# Design review: a minibinder against a Bacteroidales ACT domain-containing protein

The target was an ACT domain-containing protein from Bacteroidales.

Target sequence: MLIKQLSIFLENKKGRFTEVAKILGEAGVNMSAFTVAENSDFGILRLIVSDTEKAISVLREKLYAVSVADVVCLHCPNQPGALAKAMDIITSAGIFIEYMYAFSQGDAANVIIRPDDVNKCAEVLKANKLELIAASDLYKL

Starting binder sequence: GVEEKIAEIKRLVEELKARPGVRVKYRFYKEDGSTFFEFSAFDEKTGREFELPAQLSTKGEPSEAQLDFVIVFLQVVLKLVQ

Here is the predicted structure of the unmutated complex.
């Protein structure tokens, strides 16, 4: 249930997201989720793609700094209490959330969570019957 | 209703902005009949980041379910920051 997420470091943010989207599109790689995290003078583009290895290859060929991290994706149907329950479970297990971002899908939402222990995070969430989305299901959007 | 939930979202954002060491960026706007809410928060004390990229609604007014999710997301962020 772990999902590969790319982080692309954007030293100059003007037009760089559009350029990244173009590079991936020309390579036949779809972006399923993304956000731009800004910290002082540069941005980090976080994205989940349909073909991680190809995305890394084409972006590095264009001299982008790219890293990969494992994340979990929590499905929140039209009951927003799932997010609150998940956070209580994660923090009670002693797991630190480094970041999270969410995107809507109709009346439902999907929450990407980067914890300090992704395997334990996935384990405790599944043990408490919370729905995690597999990478293949994200790519089918 | 919808207006009351939008007011609650704005109130929660102001509460976050008042927390020491928490940087908040947000936009709430309507464009072409759709409502968008963009939110990011960074907690300087821990390095934690929280994001809701744009797209609260794809067409027309946002649903109460979408607004309830945003409210819970903000409530969770308030709980996580210090």

All structures and changes in binding described here were computed predictions, not laboratory measurements.

## 1. V72R

Val72, on the binder's second helix, rested against the target's Pro80 and Leu83. Predicted affinity after V72R stood far below that of the template, meaning the best design so far, here the starting sequence. The mutant could not be placed reliably on the target. A long, charged arginine probably suited this nonpolar patch poorly.

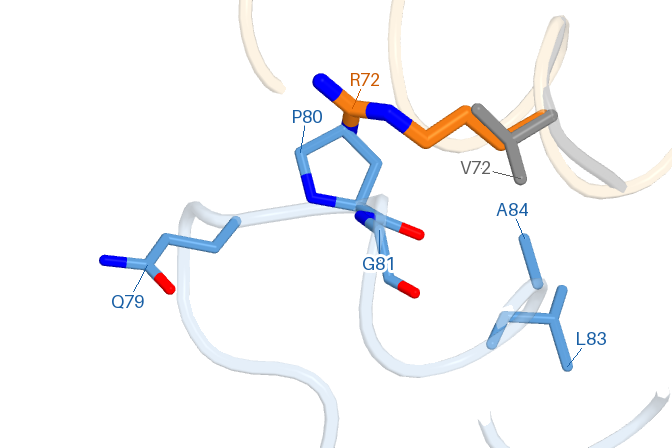
V72R is laid onto the earlier design's pose near target Pro80, Leu83 and Ala84, with the old side chain gray, the new one orange and target residues blue. The close-ups each come from a single predicted structure, whose polar contacts are dashed; the text counts only contacts that most of the models share.

## 2. E49W

Glu49, on the binder's third strand, formed a salt bridge with target Arg46 and paired its backbone with target Glu98 and Met100. In the modelled complex, E49W was a strongly affinity-reducing change. No dependable binding mode emerged. Tryptophan removed the charge that complemented Arg46, which may have mattered as much as its added bulk.

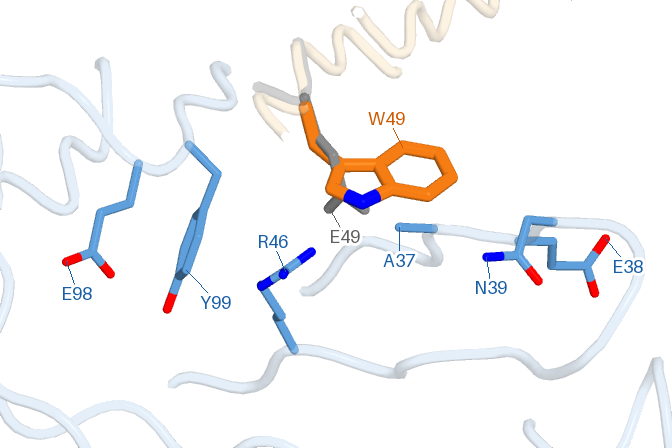
E49W is shown with target Ala37, Arg46, Glu98 and Tyr99.

## 3. K25N+V77F

Lys25, on the binder's first strand, made a salt bridge with target Glu38, while Val77, on the second helix, only grazed target Met100. K25N+V77F greatly weakened predicted binding and left the binder's position uncertain. Either the lost charge pair or crowding by phenylalanine could have been responsible, since the mutations were not separated.

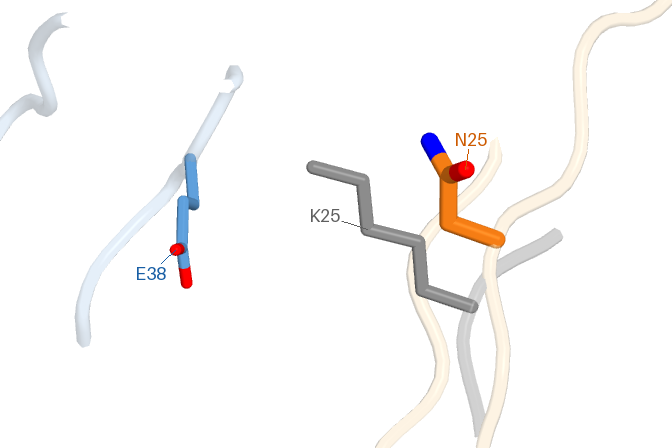
K25N is shown beside target Glu38.

## 4. T46G+L80A

The binder's loop residue Thr46 lay against target Phe96, and Leu80, on the second helix, lightly touched target Met87, Thr91 and Met100. T46G+L80A amounted to a major downgrade to predicted binding, with no trustworthy arrangement of the complex. Both mutations removed side-chain surface, and glycine may also have loosened the loop, but neither could be blamed individually.

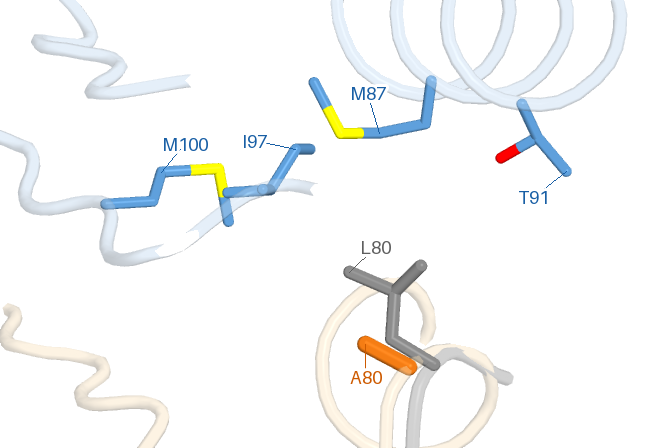
L80A is shown with target Met87, Thr91, Ile97 and Met100.

## 5. E49P

Proline replaced binder Glu49, the partner of target Arg46 and of the backbone at target Glu98 and Met100. The E49P mutant showed sharply reduced binding in the prediction, and its placement was unresolved. Proline has neither a charge nor a backbone amide hydrogen, so it probably disrupted strand pairing as well as removing the salt bridge.

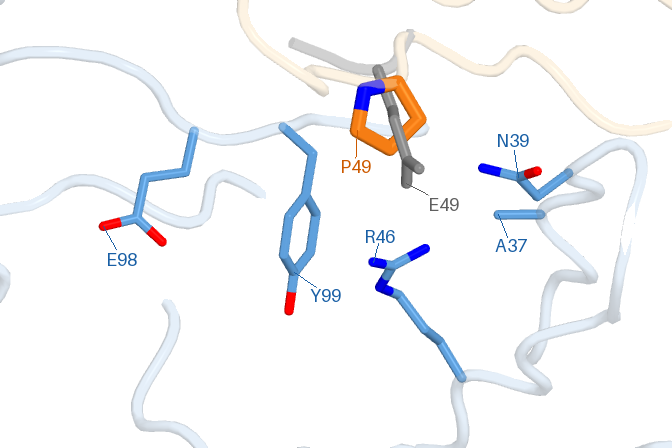
E49P is shown near target Arg46, Glu98 and Tyr99.

## 6. R48H

Arg48, on the binder's third strand, lay against target Phe96 and hydrogen-bonded to the backbone of target Ile97. After R48H, the binder was predicted to bind far more loosely. There was no reliable complex to inspect, but the shorter histidine plausibly could not both cover the aromatic ring and reach the backbone.

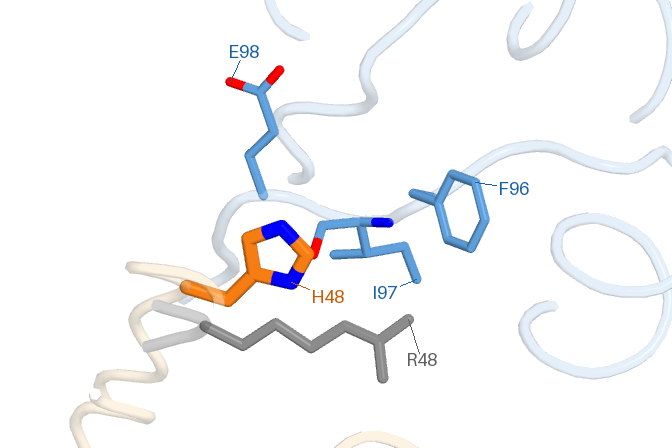
R48H is shown with target Phe96, Ile97 and Glu98.

## 7. E49K

This mutation reversed the charge of binder Glu49, which had paired with target Arg46. Computed affinity after E49K stood far below that of the template, and the binder found no convincing position. Lysine would be expected to repel Arg46. Because tryptophan, proline and lysine all fared badly, loss of the carboxylate was the simplest shared explanation.

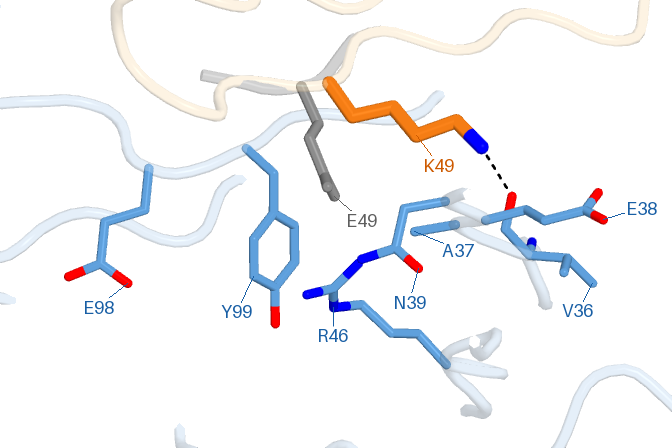
E49K is shown among target Ala37, Glu38, Arg46 and Glu98.

## 8. Q55H

Gln55, farther along the binder's third strand, made only glancing contact with target Ser104. For the modelled complex, Q55H was an affinity-enhancing change, and this mutant became the template. His55 hydrogen-bonded to Ser104 through its own backbone. The benefit may therefore have come from how this stretch of strand settled against the target, with the ring acting indirectly.

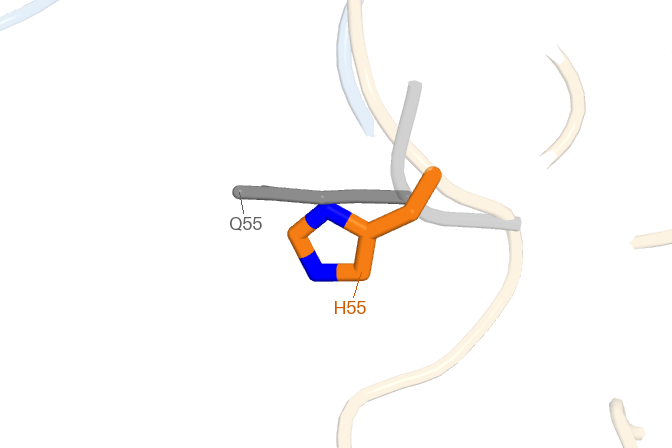
Q55H is shown with no target residue close enough to be drawn.

## 9. L80Y

In the new template, binder Leu80 brushed the target's Met87, Thr91, Ile97 and Met100. L80Y severely weakened predicted binding. Tyr80 nevertheless packed against Met87 and hydrogen-bonded to that residue's backbone and to Thr91. These added contacts did not explain the loss, although accommodating the larger, more polar ring may have carried a cost.

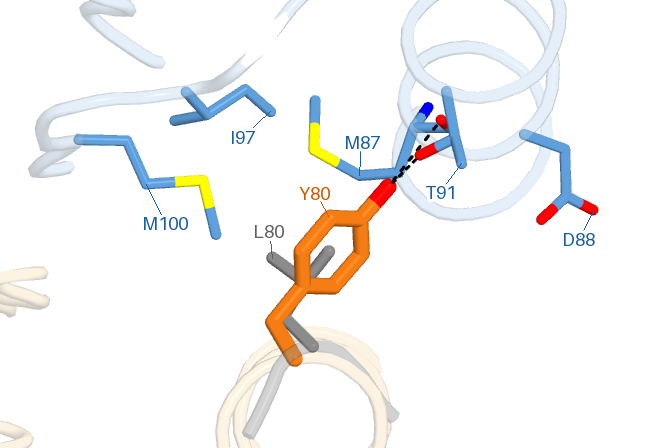
L80Y is shown with target Met87, Asp88, Thr91, Ile97 and Met100.

## 10. S57K+L80Y

Ser57, on the binder's third strand, had no persistent contact with the target, and Leu80 sat loosely against the patch around target Met87. S57K+L80Y was best read as a large downgrade to predicted binding. The complex was too uncertain to assign contacts. L80Y alone had already caused a large loss, so little could be learned about Lys57.

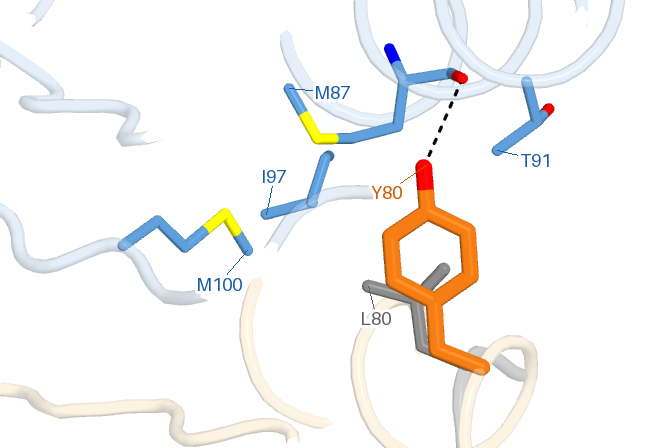
The L80Y mutation of this pair is shown near target Met87, Thr91, Ile97 and Met100.

## 11. V13I+L80Y

Val13, on the binder's first helix, made no lasting target contact, while Leu80 skimmed target Met87 and its neighbors. The V13I+L80Y mutant showed greatly reduced predicted binding and had no well-defined placement. The tyrosine was again a sufficient explanation, leaving the effect of Ile13 unclear from this pair.

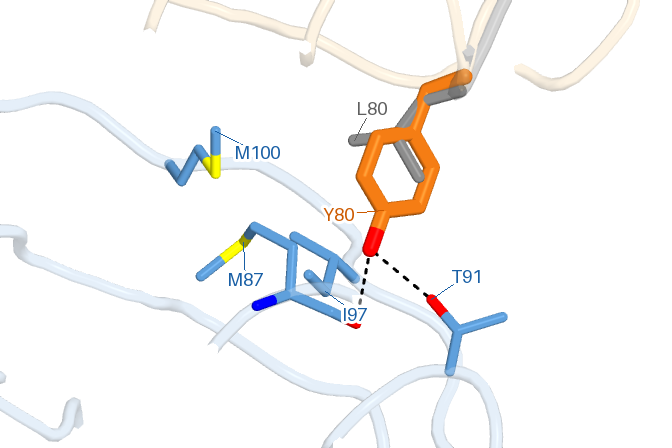
L80Y is shown in close-up with target Met87, Thr91, Ile97 and Met100.

## 12. R48H

R48H recurred on the template carrying His55, where binder Arg48 still met target Phe96 and the backbone of target Ile97. After the mutation, the binder was expected to bind much more loosely, and no credible docked structure was obtained. The same result in both backgrounds suggested that this site depended on arginine's reach and hydrogen-bond donors.

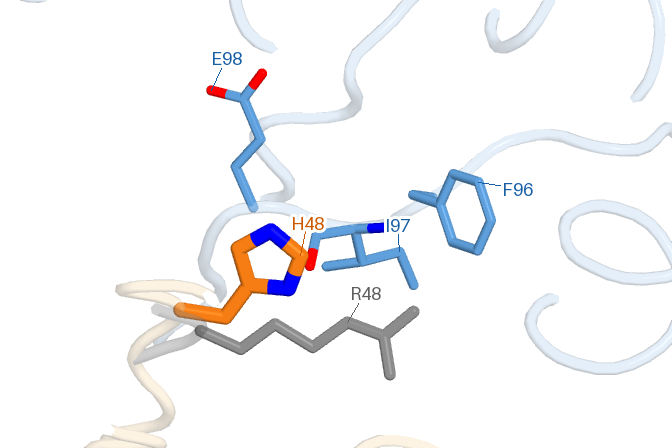
R48H is shown beside target Phe96, Ile97 and Glu98.

## 13. P53Y

Pro53, within the binder's third strand, packed against target Thr35. Predicted affinity after P53Y stood above that of the template, and the mutation was carried forward with Q55H.

Tyr53 hydrogen-bonded to Thr35, packed against it and target Phe103, and paired its backbone with target Ala102 and Ser104. Binder His55 gained backbone pairing with Ser104, along with packing and a hydrogen bond to target Gln105. In exchange, binder Glu51 stopped packing against Thr35, and binder Ser63 lost its hydrogen bond to target Asp107. Replacing proline restored a backbone amide hydrogen, which probably let the sheet shared by the two proteins extend while the ring covered more surface.

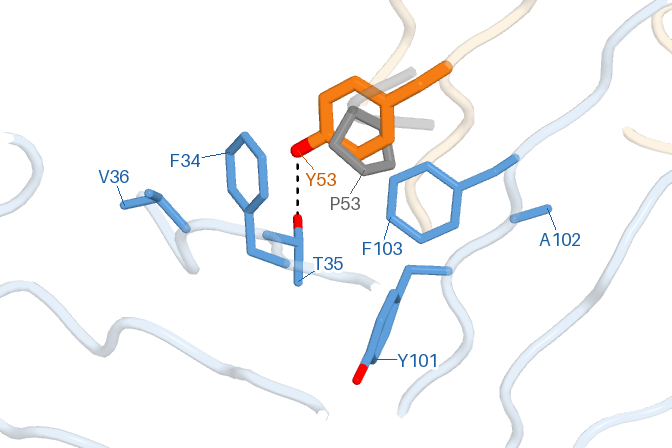
P53Y is shown with target Thr35, Tyr101, Ala102 and Phe103.

## 14. E51F+F69L

Glu51, on the binder's third strand, hydrogen-bonded to target Thr35, lay against Tyr101 and paired with the backbone of Met100 and Ala102. Phe69, on the binder's second helix, contacted target Cys76, Leu83, Ser104 and Ala109. In the computed complex, E51F+F69L was an affinity-reducing change.

Phe51 kept the backbone pairing and the Tyr101 contact but lost the bond to Thr35, and Leu69 packed only against target Ala108. Binder Tyr53 also lost its packing on Thr35, and His55 its hydrogen bond to target Gln105. Withdrawal from the largely nonpolar patch under Phe69 was a plausible cause, though neither mutation was tested alone.

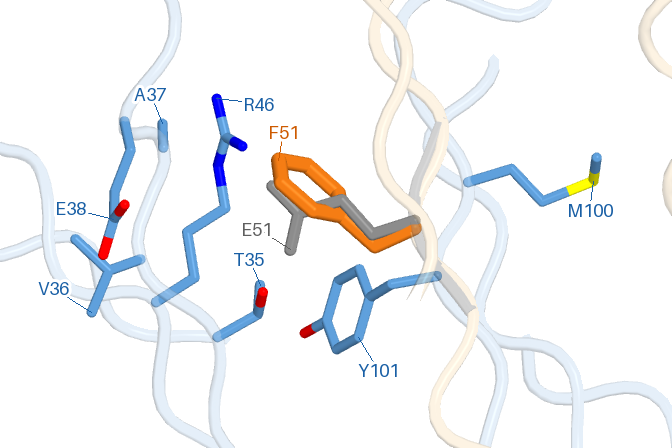
E51F is shown near target Thr35, Ala37, Met100 and Tyr101.

## 15. L80Y

With Tyr53 in the template, binder Leu80 still made light contact with target Met87, Thr91, Ile97 and Met100. L80Y weakened predicted binding, though less drastically than before. Tyr80 now leaned on Ile97, and binder Arg23 gained a hydrogen bond to the backbone of target Asn39. The contacts again offered no clear explanation, but leucine appeared to fit better in either background.

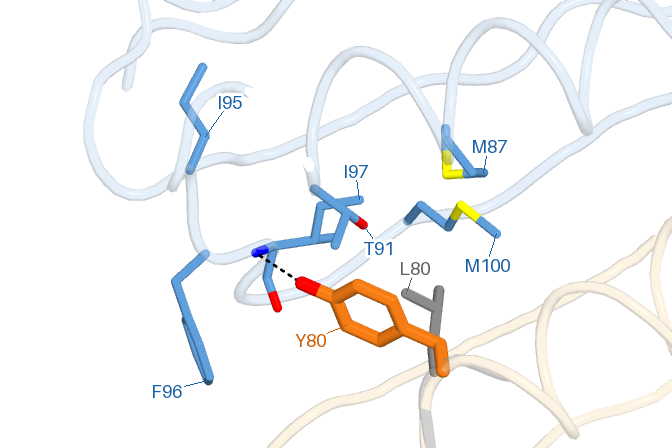
L80Y is shown among target Met87, Thr91, Phe96, Ile97 and Met100.

## 16. V13I

Binder Val13, which had no consistent partner on the target, was here mutated alone. V13I could be regarded as a roughly neutral mutation for predicted binding, and the template kept valine. Ile13 did not engage the target either, so the first helix presumably absorbed this conservative change without disturbing the interface.

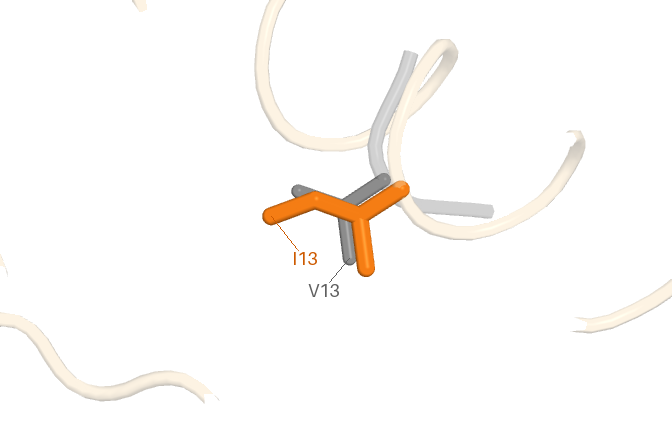
V13I is shown without target residues, none being near enough to draw.

## 17. E51N+Q66E

Binder Glu51 bonded to target Thr35, touched Tyr101 and paired with Met100 and Ala102. Gln66, on the binder's second helix, packed against target Ser104 and Gln105 and hydrogen-bonded to Ser104 and the backbone of Gly106 and Ala108. The E51N+Q66E mutant showed improved predicted binding and became the template.

Asn51 retained the backbone pairing and Tyr101 contact without the Thr35 bond. Glu66 packed against Gln105 and Gly106 and hydrogen-bonded to their backbone, while binder Glu49 gained contact with target Ala37. A carboxylate accepts hydrogen bonds well from backbone amides, which may have suited this turn in the target, but the gain could not be assigned to either mutation alone.

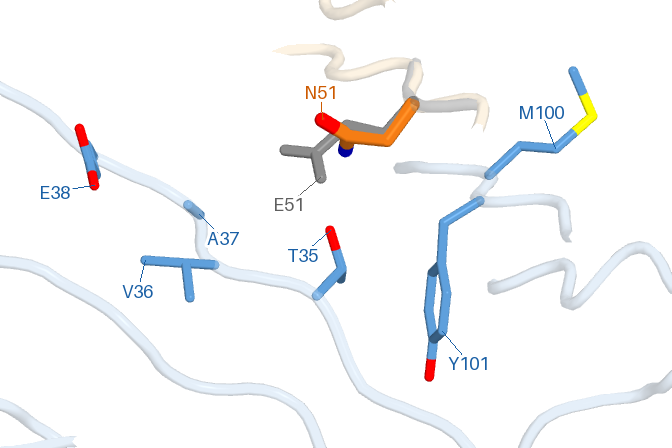
E51N is shown with target Thr35, Ala37, Met100 and Tyr101.

## 18. A54V

Ala54, between the binder's Tyr53 and His55, scarcely reached target Ser104. After A54V, the binder was predicted to bind more loosely. Val54 packed against Ser104, and binder Glu66 gained a hydrogen bond to the same residue, so the contacts did not account for the decline. The branched side chain may have strained the closely paired strands.

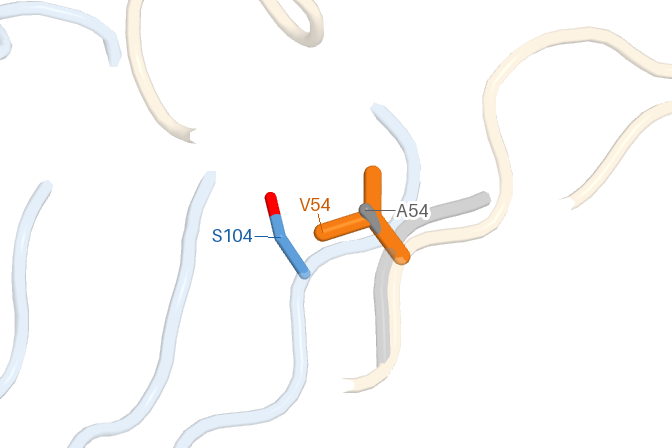
A54V is shown beside target Ser104.

## 19. F50Y

Phe50, on the binder's third strand, rested on target Met100. Predicted affinity after F50Y stood below that of the template. Tyr50 kept that contact and binder His55 gained backbone pairing with target Gly106, but binder Arg48 lost its hydrogen bond to the backbone of target Ile97. The added hydroxyl may have been poorly accommodated in nonpolar surroundings, shifting the strand near Arg48.

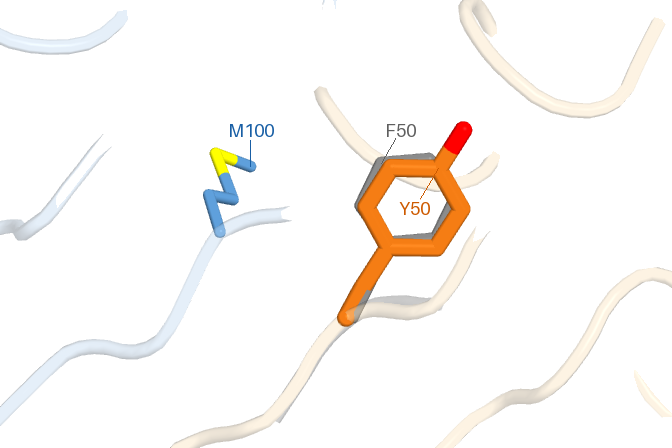
F50Y is shown beside target Met100.

## The resulting design

The best design carried P53Y+Q55H together with E51N+Q66E. Its predicted binding was far better than that of the starting sequence, and its interface was modelled with confidence.

Final binder sequence: GVEEKIAEIKRLVEELKARPGVRVKYRFYKEDGSTFFEFSAFDEKTGREFNLYAHLSTKGEPSEAELDFVIVFLQVVLKLVQ

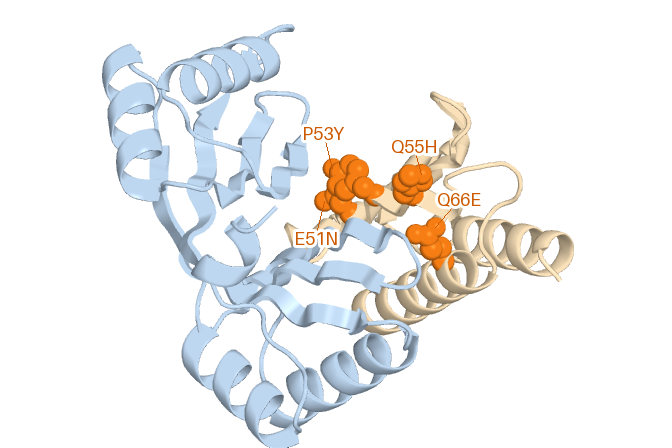
The whole final complex is shown with the target pale blue, the binder pale orange and the side chains that differ from the start as orange spheres.

## What the predictions favored

The predictions favored a binder strand paired with the target's backbone from Glu98 to Ser104, through binder positions 49, 51, 53 and 55. Along it, the preferred side chains were a long arginine at 48 for target Phe96 and Ile97, an acidic glutamate at 49 for target Arg46, and a nonpolar phenylalanine at 50 for target Met100. Tyrosine at 53 served target Thr35 and Phe103, and histidine at 55 met target Gln105. Asparagine at 51 and glutamate at 66 were favored as a pair, the latter bonding to the backbone of target Gln105 and Gly106.

The binder's second helix supplied most of the nonpolar packing. Its Phe69, Val72, Phe73 and Val76 covered a surface including target Cys76, Pro80, Leu83, Met87 and Met100, with binder Leu52 alongside on target Ala102. Of these binder residues, only Val72 was mutated alone, so the case for the others rested mainly on their modelled contacts.

On the binder, the changes to avoid were proline in the pairing strand, loss of the acid at 49, histidine at 48 and arginine at 72. The predictions also disfavored enlarging Phe50 or Leu80 to tyrosine, or Ala54 to valine, even where new contacts appeared. Overall, they favored extended backbone pairing beside a closely fitted nonpolar helix face.